Mutations in an antibody Fv against a DUF3221 protein

The target is a DUF3221 domain-containing protein from Bacillaceae, possibly a single domain of it.

Target sequence: MKRIIFLFIFLLVGCGTSGQNGDVAEMTVTGYVLEVGERILINEKITEEEFETKTEQEIHDEYYLSSTFFSIRFVDQSVVSKLEVGQKVKIVVDGAIAESAPAQAKAREIEIVKE

Starting Fv: VH: QVQLVQSGAEVKKPGASVKVSCKGSGYTFTDYNIHWVRQAPGQRLEWIGEFDLVFLDAYYNQKFKGRVTLTVDISASTAYMELSSLRSEDTAVYYCARRNPPTPYVEYDEVWGQGTLVTVSS VL: DVVMTQSPLSLPVTPGEPASISCRSSQSLVQVNGFSYFNWYLQKPGQSPQLLIYGDRPGSSGVPDRFSGSGSGTDFTLKISRVEAEDVGVYYCMQYTLLPATFGQGTKVEIK

In silico complex, binder last:
Amino acid sequence: MKRIIFLFIFLLVGCGTSGQNGDVAEMTVTGYVLEVGERILINEKITEEEFETKTEQEIHDEYYLSSTFFSIRFVDQSVVSKLEVGQKVKIVVDGAIAESAPAQAKAREIEIVKE
Amino acid sequence: QVQLVQSGAEVKKPGASVKVSCKGSGYTFTDYNIHWVRQAPGQRLEWIGEFDLVFLDAYYNQKFKGRVTLTVDISASTAYMELSSLRSEDTAVYYCARRNPPTPYVEYDEVWGQGTLVTVSS
Amino acid sequence: DVVMTQSPLSLPVTPGEPASISCRSSQSLVQVNGFSYFNWYLQKPGQSPQLLIYGDRPGSSGVPDRFSGSGSGTDFTLKISRVEAEDVGVYYCMQYTLLPATFGQGTKVEIK
């Protein structure tokens, strides 16, 4: 997705190769919040037990590079104000995920999962 | 050395448009977002918007109501801010700045351009 | 929009003495891990703004350690432990937690 978007802007690549309004089908990511700030850092593989048994530094050393930063600029502020490290969240992704380490993405919606 | 070099001062009449350029050097242009900020004489700084070079998206301060357009030319390592339907209150120094979103684990830094004076007078 | 209000607006100082500038936001800024995304800038005469403080730490390796930032919620403070002649200029607070990013009015620091 990111490469397709960039190529359309710079290479005048013909639109419609994806065939659907240029949009990606709705994608969701479910994971634990490792950091909250201007963006949130999410990891899909860390477990609740690890939050209880590992230090913040150990979690960072193991999971930071495999995590994804999500921009939360367009997320409802009533949800943003409730976000905390250690919560499990379900995120509706807006567009593509950029493949860096950590990865980068935009959130359209966030639901704090109560279980 | 990281630098942002902006285009020169401009004098415009009300109703015209201005396009300010901001050329980056000494770093990988696509690794950083570009923000635009202005400062009218004797006034506080005012945020205009941001161009996200990761996703090639722009975010705007709603005060400008679509009068501002942010674009980039990656091959030239240059960002542009175009402001249309100019008014006398748009007289200001316009700055570009390079920043990453802050994180507790990576040293944060910013680099600012030298500023571009835009004067709007009838 | 979040309104940032600085105090004082003019701050005459004597070199070697401490100085303090406060900034208050009209809304509580989002705080995570005790950190608000809140910056301090110095604009020296005839120059572009430069980042001094990012959150509670220096914005770059070139910022002297006599500058420090603190605060949370709605109240934020920049401290200069020992003012030097090169510290003159206008200081601005800025928040970027809530869009649009907004700046304070500025505090003009000058040698008396």
């Amino acid at each position: 997705m990111k490469r397709i978007i960039f190529l359309f802007i710079f290479l005048l690549v013909g639109c419609g190769t994806s065939g659907q309004n240029g949009d990606v089908a709705e994608m969701t990511v479910t994971g634990y919040v490792l950091e909250v700030g201007e963006r949130i850092l999410i990891n899909e593989k860390i477990t609740e037990e690890e939050f209880e048994t590992k230090t913040e530094q150990e979690i960072h050393d193991e999971y930071y590079l495999s995590s994804t930063f999500f921009s939360i600029r367009f997320v409802d502020q009533s949800v943003v104000s409730k976000l905390e490290v250690g919560q499990k969240v379900k995120i509706v992704v807006d567009g593509a995920i950029a493949e860096s380490a950590p990865a980068q993405a935009k959130a359209r919606e966030i639901e704090i999962v109560k279980e | 050395q990281v630098q942002l070099v902006q285009s020169g001062a401009e004098v415009k009449k009300p109703g015209a448009s201005v396009k300010v350029s901001c050329k980056g050097s000494g770093y990988t242009f696509t690794d950083y977002n570009i923000h635009w900020v202005r400062q009218a004489p004797g006034q506080r700084l005012e945020w205009i918007g941001e161009f996200d070079l990761v996703f090639l998206d722009a975010y705007y301060n709603q005060k400008f109501k679509g009068r501002v357009t942010l674009t980039v030319d990656i091959s030239a390592s240059t960002a542009y801010m175009e402001l249309s339907s100019l008014r006398s209150e748009d007289t200001a120094v316009y700055y570009c700045a390079r920043r990453n979103p802050p994180t507790p684990y990576v040293e944060y830094d910013e680099v600012w351009g030298q500023g571009t004076l835009v004067t709007v007078s009838s | 929009d979040v309104v940032m209000t600085q105090s004082p607006l003019s701050l005459p100082v004597t070199p070697g003495e401490p100085a303090s500038i406060s900034c208050r936001s009209s809304q509580s800024l989002v705080q995570v891990n005790g950190f608000s995304y809140f910056n301090w800038y110095l604009q020296k005469p005839g120059q572009s703004p430069q980042l001094l403080i990012y959150g509670d730490r220096p914005g770059s390796s070139g910022v002297p350690d006599r500058f420090s930032g603190s605060g949370s919620g709605t109240d934020f403070t920049l401290k200069i432990s020992r003012v030097e002649a090169e510290d003159v200029g206008v200081y601005y607070c800025m928040q970027y937690t809530l869009l649009p990013a907004t700046f304070g009015q500025g505090t003009k620091v000058e040698i008396k």

The site on the target spans loop residues such as E38, R73 and F74, strand residues such as E35, F69 and K106, and a helix bearing H60. All structures and changes in binding described here are computed, not measured. Binder residues are marked VH or VL and numbered sequentially along each chain. Each mutant is compared with the parent, the best design so far.

VH L56, in CDR-H2, has no lasting contact with the target. Should the L56G mutant bind worse than the parent? No, it is predicted to bind about as well, and the parent stays. The pose shifts, but glycine finds no steady partner either, suggesting that this side chain contributes little.

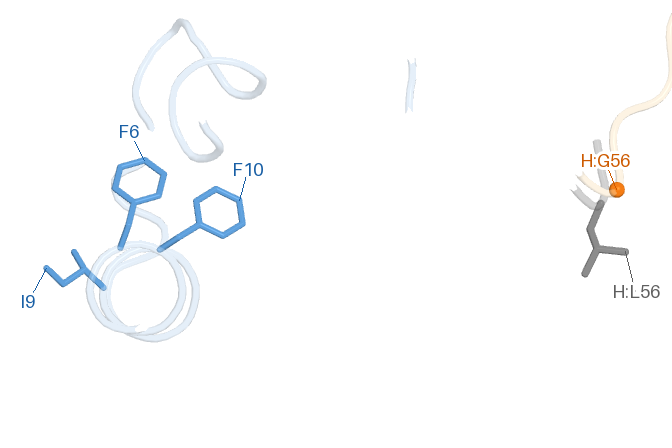
VH L56G, with the old side chain in gray, the new residue in orange and target F6, I9 and F10 in blue. Here and below, any dashes link polar atoms that lie close in one sampled model; a bond that most other predictions lack is treated as absent in the text.

VH T103, in CDR-H3, rests against target F69. Does T103I tend to improve or spoil binding? It is predicted to spoil it badly, and threonine is kept. The mutant cannot be placed reliably on the target. Isoleucine may be too bulky here, or the threonine hydroxyl may matter.

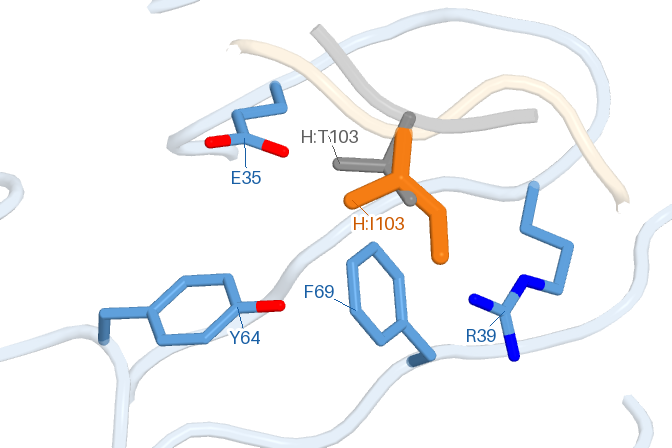
VH T103I with target E35, R39, Y64 and F69.

VH F55, in CDR-H2, lies across target A98, Q104, A105 and K106. Is F55I a gain, a loss or a wash? A large predicted loss, so it is dropped. No dependable pose emerges, but a branched aliphatic side chain plausibly cannot cover this patch as a flat ring does.

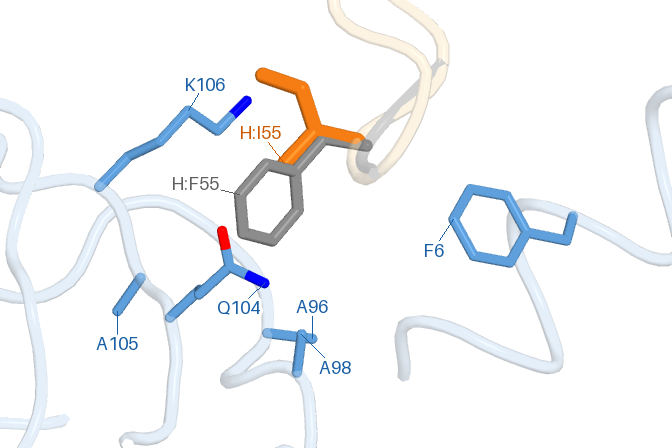
VH F55I, laid onto the parent's pose, with target A98, Q104, A105 and K106.

VH Y59, also in CDR-H2, leans on target F74. Suppose Y59W were present: would the Fv be a poorer binder? No, it is expected to be about as good, and tyrosine stays. Tryptophan touches target R73 as well as F74, and VL F35 meets target G37, yet the added contact brings no evident benefit.

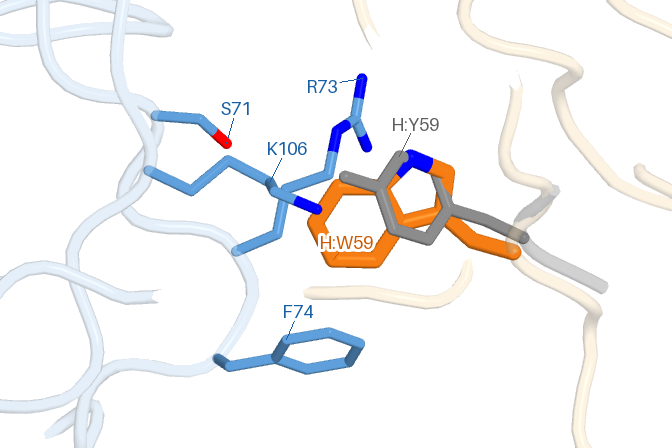
VH Y59W with target S71, R73, F74 and K106.

VH F55W puts a larger ring where phenylalanine covers target A98 and Q104 through K106. What does it do to affinity? It sharply reduces predicted affinity and is set aside. The binding pose is uncertain. Taken with isoleucine, this suggests that the patch selects for size and shape, and aromatic character alone is insufficient.

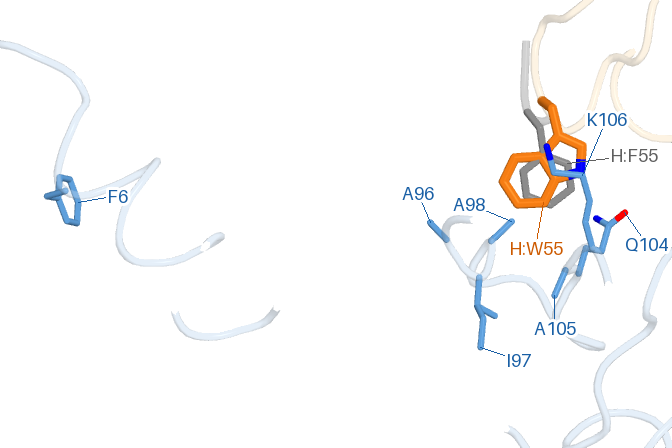
VH F55W with target A98, Q104, A105 and K106.

VH R99, in CDR-H3, forms a salt bridge with target E38 but sits near the like charge of target R73. If R99Y were made, would the Fv lose grip? Yes, its modelled grip loosens greatly, and arginine stays. There is no trustworthy pose to inspect, though losing the salt bridge probably outweighs any relief from repulsion.

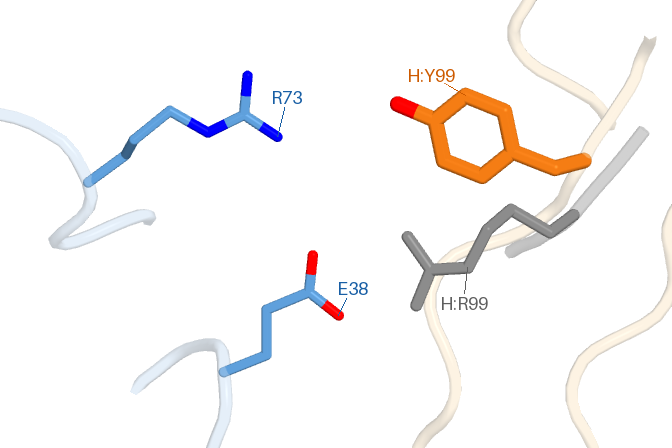
VH R99Y with target E38 and R73.

VH R99T replaces the same partner of target E38 with a small polar residue. Should this mutant bind worse than the parent? Yes, it is predicted to, and it is discarded. Its placement is again unresolved. With both a large and a small neutral residue falling short, the positive charge seems important.

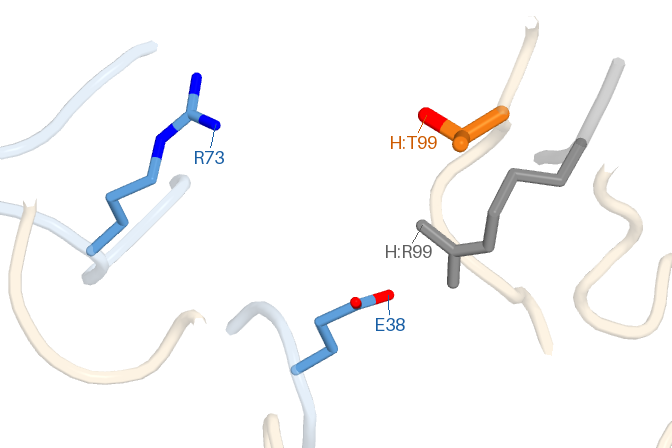
VH R99T with target E38 and R73.

VL Y96, in CDR-L3, presses against target E38. Does Y96H improve or spoil binding? It is expected to spoil it, so the parent stands. Without a reliable pose, one can only suppose that the smaller, more polar ring fills the space beside the glutamate less well.

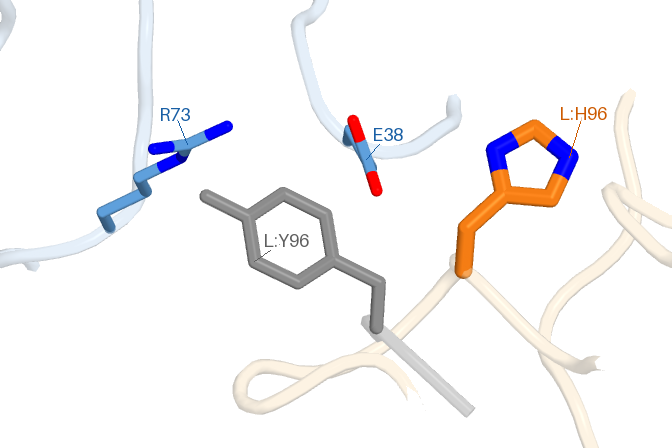
VL Y96H with target E38 and R73.

VH P104, in CDR-H3, touches target E35. Is P104R a gain, a loss or a wash? A predicted gain, and this mutant becomes the parent. In a shifted pose, arginine forms a salt bridge with target E56, hydrogen bonds to Q57 and lies against H60. VH Y105 trades target E35 for Y64, while VL Y96 leaves target E38. The long, charged side chain probably helps by reaching polar groups that proline cannot.

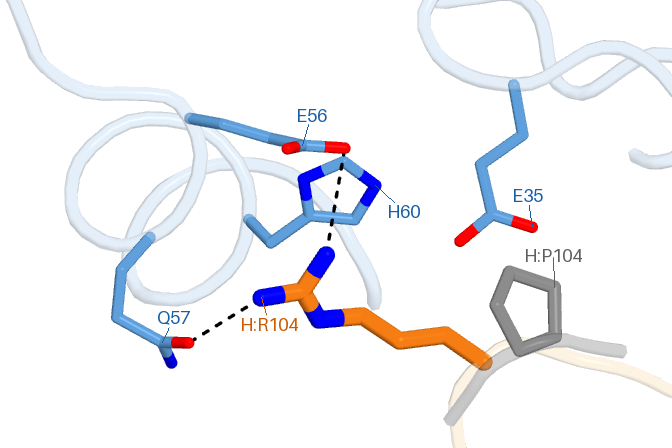
VH P104R with target E35, E56, Q57 and H60.

In this parent, VL Y37 of CDR-L1 rests on target E38 and hydrogen bonds to its backbone. Would Y37F make the Fv a poorer binder? No, a better one by prediction, and the mutation is carried forward. The ring stays against E38 without the hydrogen bond, and VL Y96 regains its contact there. Removing the hydroxyl may let both rings settle more comfortably.

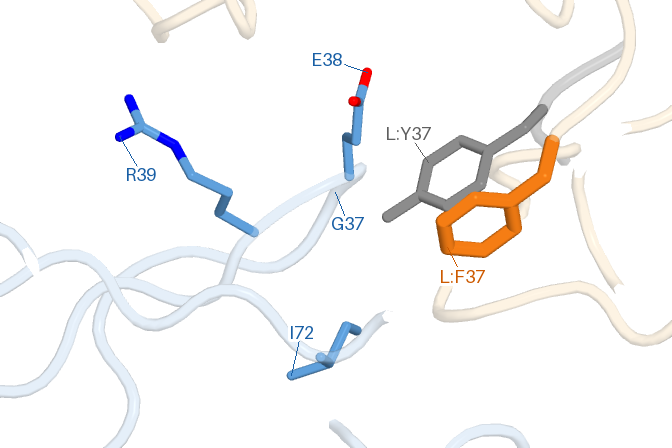
VL Y37F with target G37, E38, R39 and I72.

VL N33, also in CDR-L1, contacts target V36. What does N33G do to affinity? It raises the computed affinity and joins the parent. Glycine only grazes target V36 and L83. Elsewhere, VH R104 recovers a hydrogen bond to target Q57 and engages target Y64 through packing and a backbone hydrogen bond. The local contacts do not explain the gain, though a more flexible loop might let the Fv seat better.

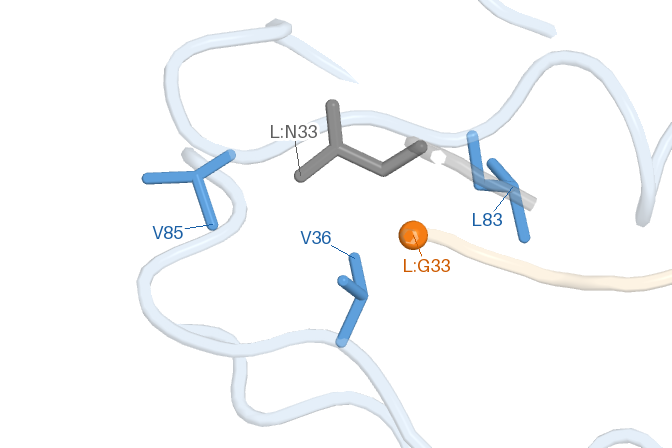
VL N33G with target V36, L83 and V85.

VH F55 still covers target A98 and Q104 through K106. If F55D were made, would the Fv lose grip? Yes, its predicted grip loosens, and phenylalanine is retained. Aspartate touches only target K106, forming a salt bridge as VH D57 loses its own to that lysine. The VH R104 bond to target Q57 and the VL V32 contact with target L83 also go. The mutant apparently gives up broad packing merely to swap one ion pair for another.

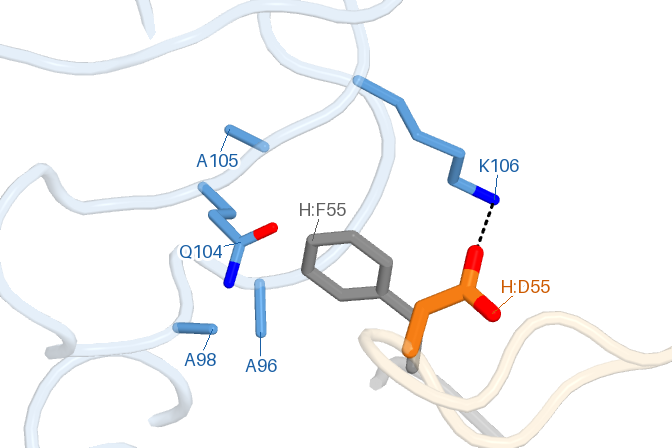
VH F55D with target A98, Q104, A105 and K106.

VL V30, in CDR-L1, sits against the helical target residues Q77 and S81. Should V30L bind worse than the parent? Yes, weaker binding is predicted, so valine stays. Leucine keeps those contacts and adds target V80, but VL V32 loses target G37 and L83. The longer side chain may lever its neighbour away from the surface.

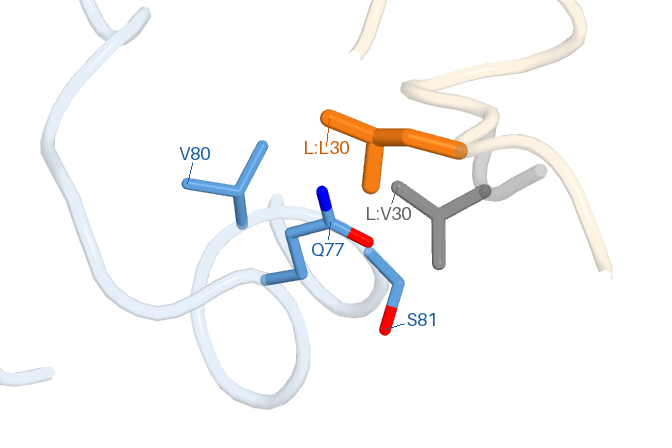
VL V30L with target Q77, V80 and S81.

VH L56 still lacks a steady partner on the target. Does L56K improve or spoil binding? It seems to do neither in the predictions, and the parent is unchanged. Lysine makes no lasting contact, which, like the glycine result, points to a tolerant position.

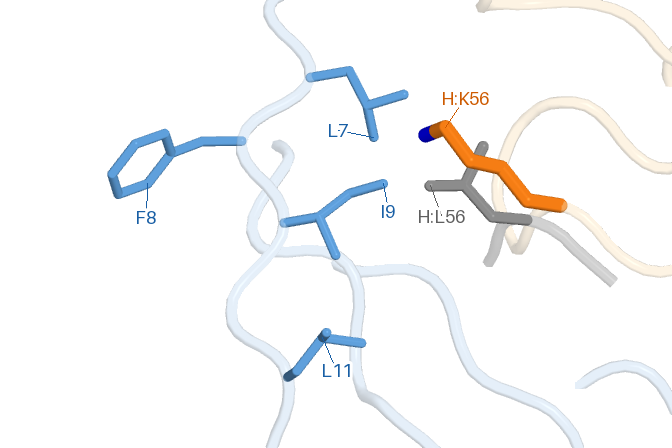
VH L56K with target L7, F8, I9 and L11.

VL F35, in CDR-L1, lies over target G37 and E38. Is F35S a gain, a loss or a wash? A predicted loss, and it is left out. Serine has no steady hold on the target. VH R104 loses target Y64, VL V32 loses target L83, and VH R99 comes close to the like charge of target R73. The ring probably helps to steady the wider interface.

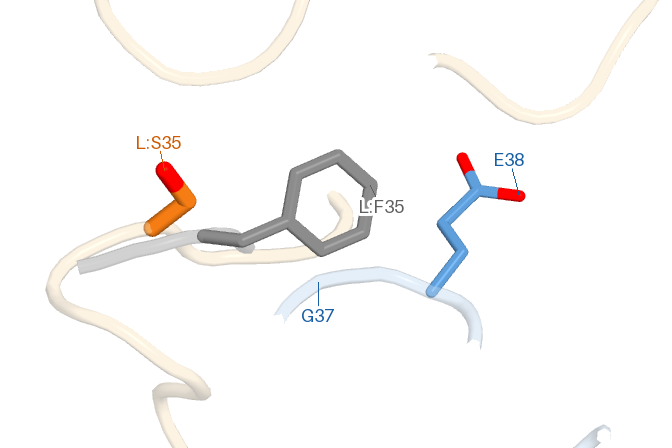
VL F35S with target G37 and E38.

The best design combines VH P104R with VL N33G/Y37F. It is predicted to bind far better than the starting Fv, and its interface is modelled with confidence.

Final Fv: VH: QVQLVQSGAEVKKPGASVKVSCKGSGYTFTDYNIHWVRQAPGQRLEWIGEFDLVFLDAYYNQKFKGRVTLTVDISASTAYMELSSLRSEDTAVYYCARRNPPTRYVEYDEVWGQGTLVTVSS VL: DVVMTQSPLSLPVTPGEPASISCRSSQSLVQVGGFSFFNWYLQKPGQSPQLLIYGDRPGSSGVPDRFSGSGSGTDFTLKISRVEAEDVGVYYCMQYTLLPATFGQGTKVEIK

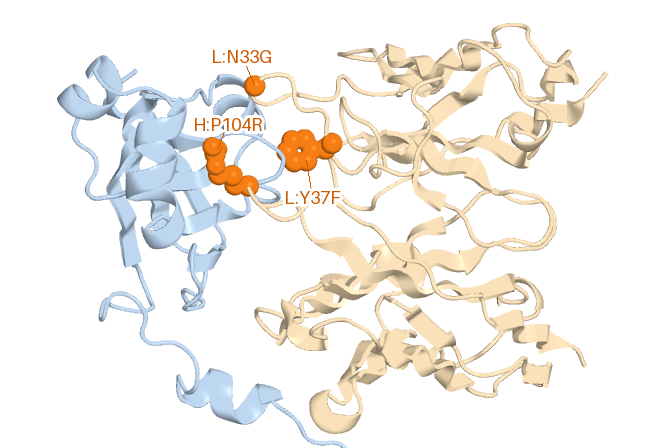
The final complex, with the target in pale blue, the binder in pale orange and the side chains that differ from the start as orange spheres.

The predictions favor a binder that surrounds target E38, with a positive charge at VH R99, packing from VH P101, and aromatic rings at VL F35, F37, Y54 and Y96. Phenylalanine is preferred to tyrosine at VL 37. Acidic VH E50 and D57 pair with target R73 and K106, while VH Y59 and VL L99 cover target F74. The patch from target Q104 to K106 favors phenylalanine at VH 55, target F69 favors threonine over isoleucine at VH 103, and target Q57, H60 and Y64 suit the long, polar arginine at VH 104. In CDR-L1, the favored residues are compact: VL V30, V32 and G33.

The predictions argue against removing the charge at VH 99, reshaping VH F55, shrinking the rings at VL 35 or 96, and adding bulk at VH 103 or VL 30. The mutations tried at VH 56 and 59 make little difference, and extra contact alone is no assurance of better predicted binding.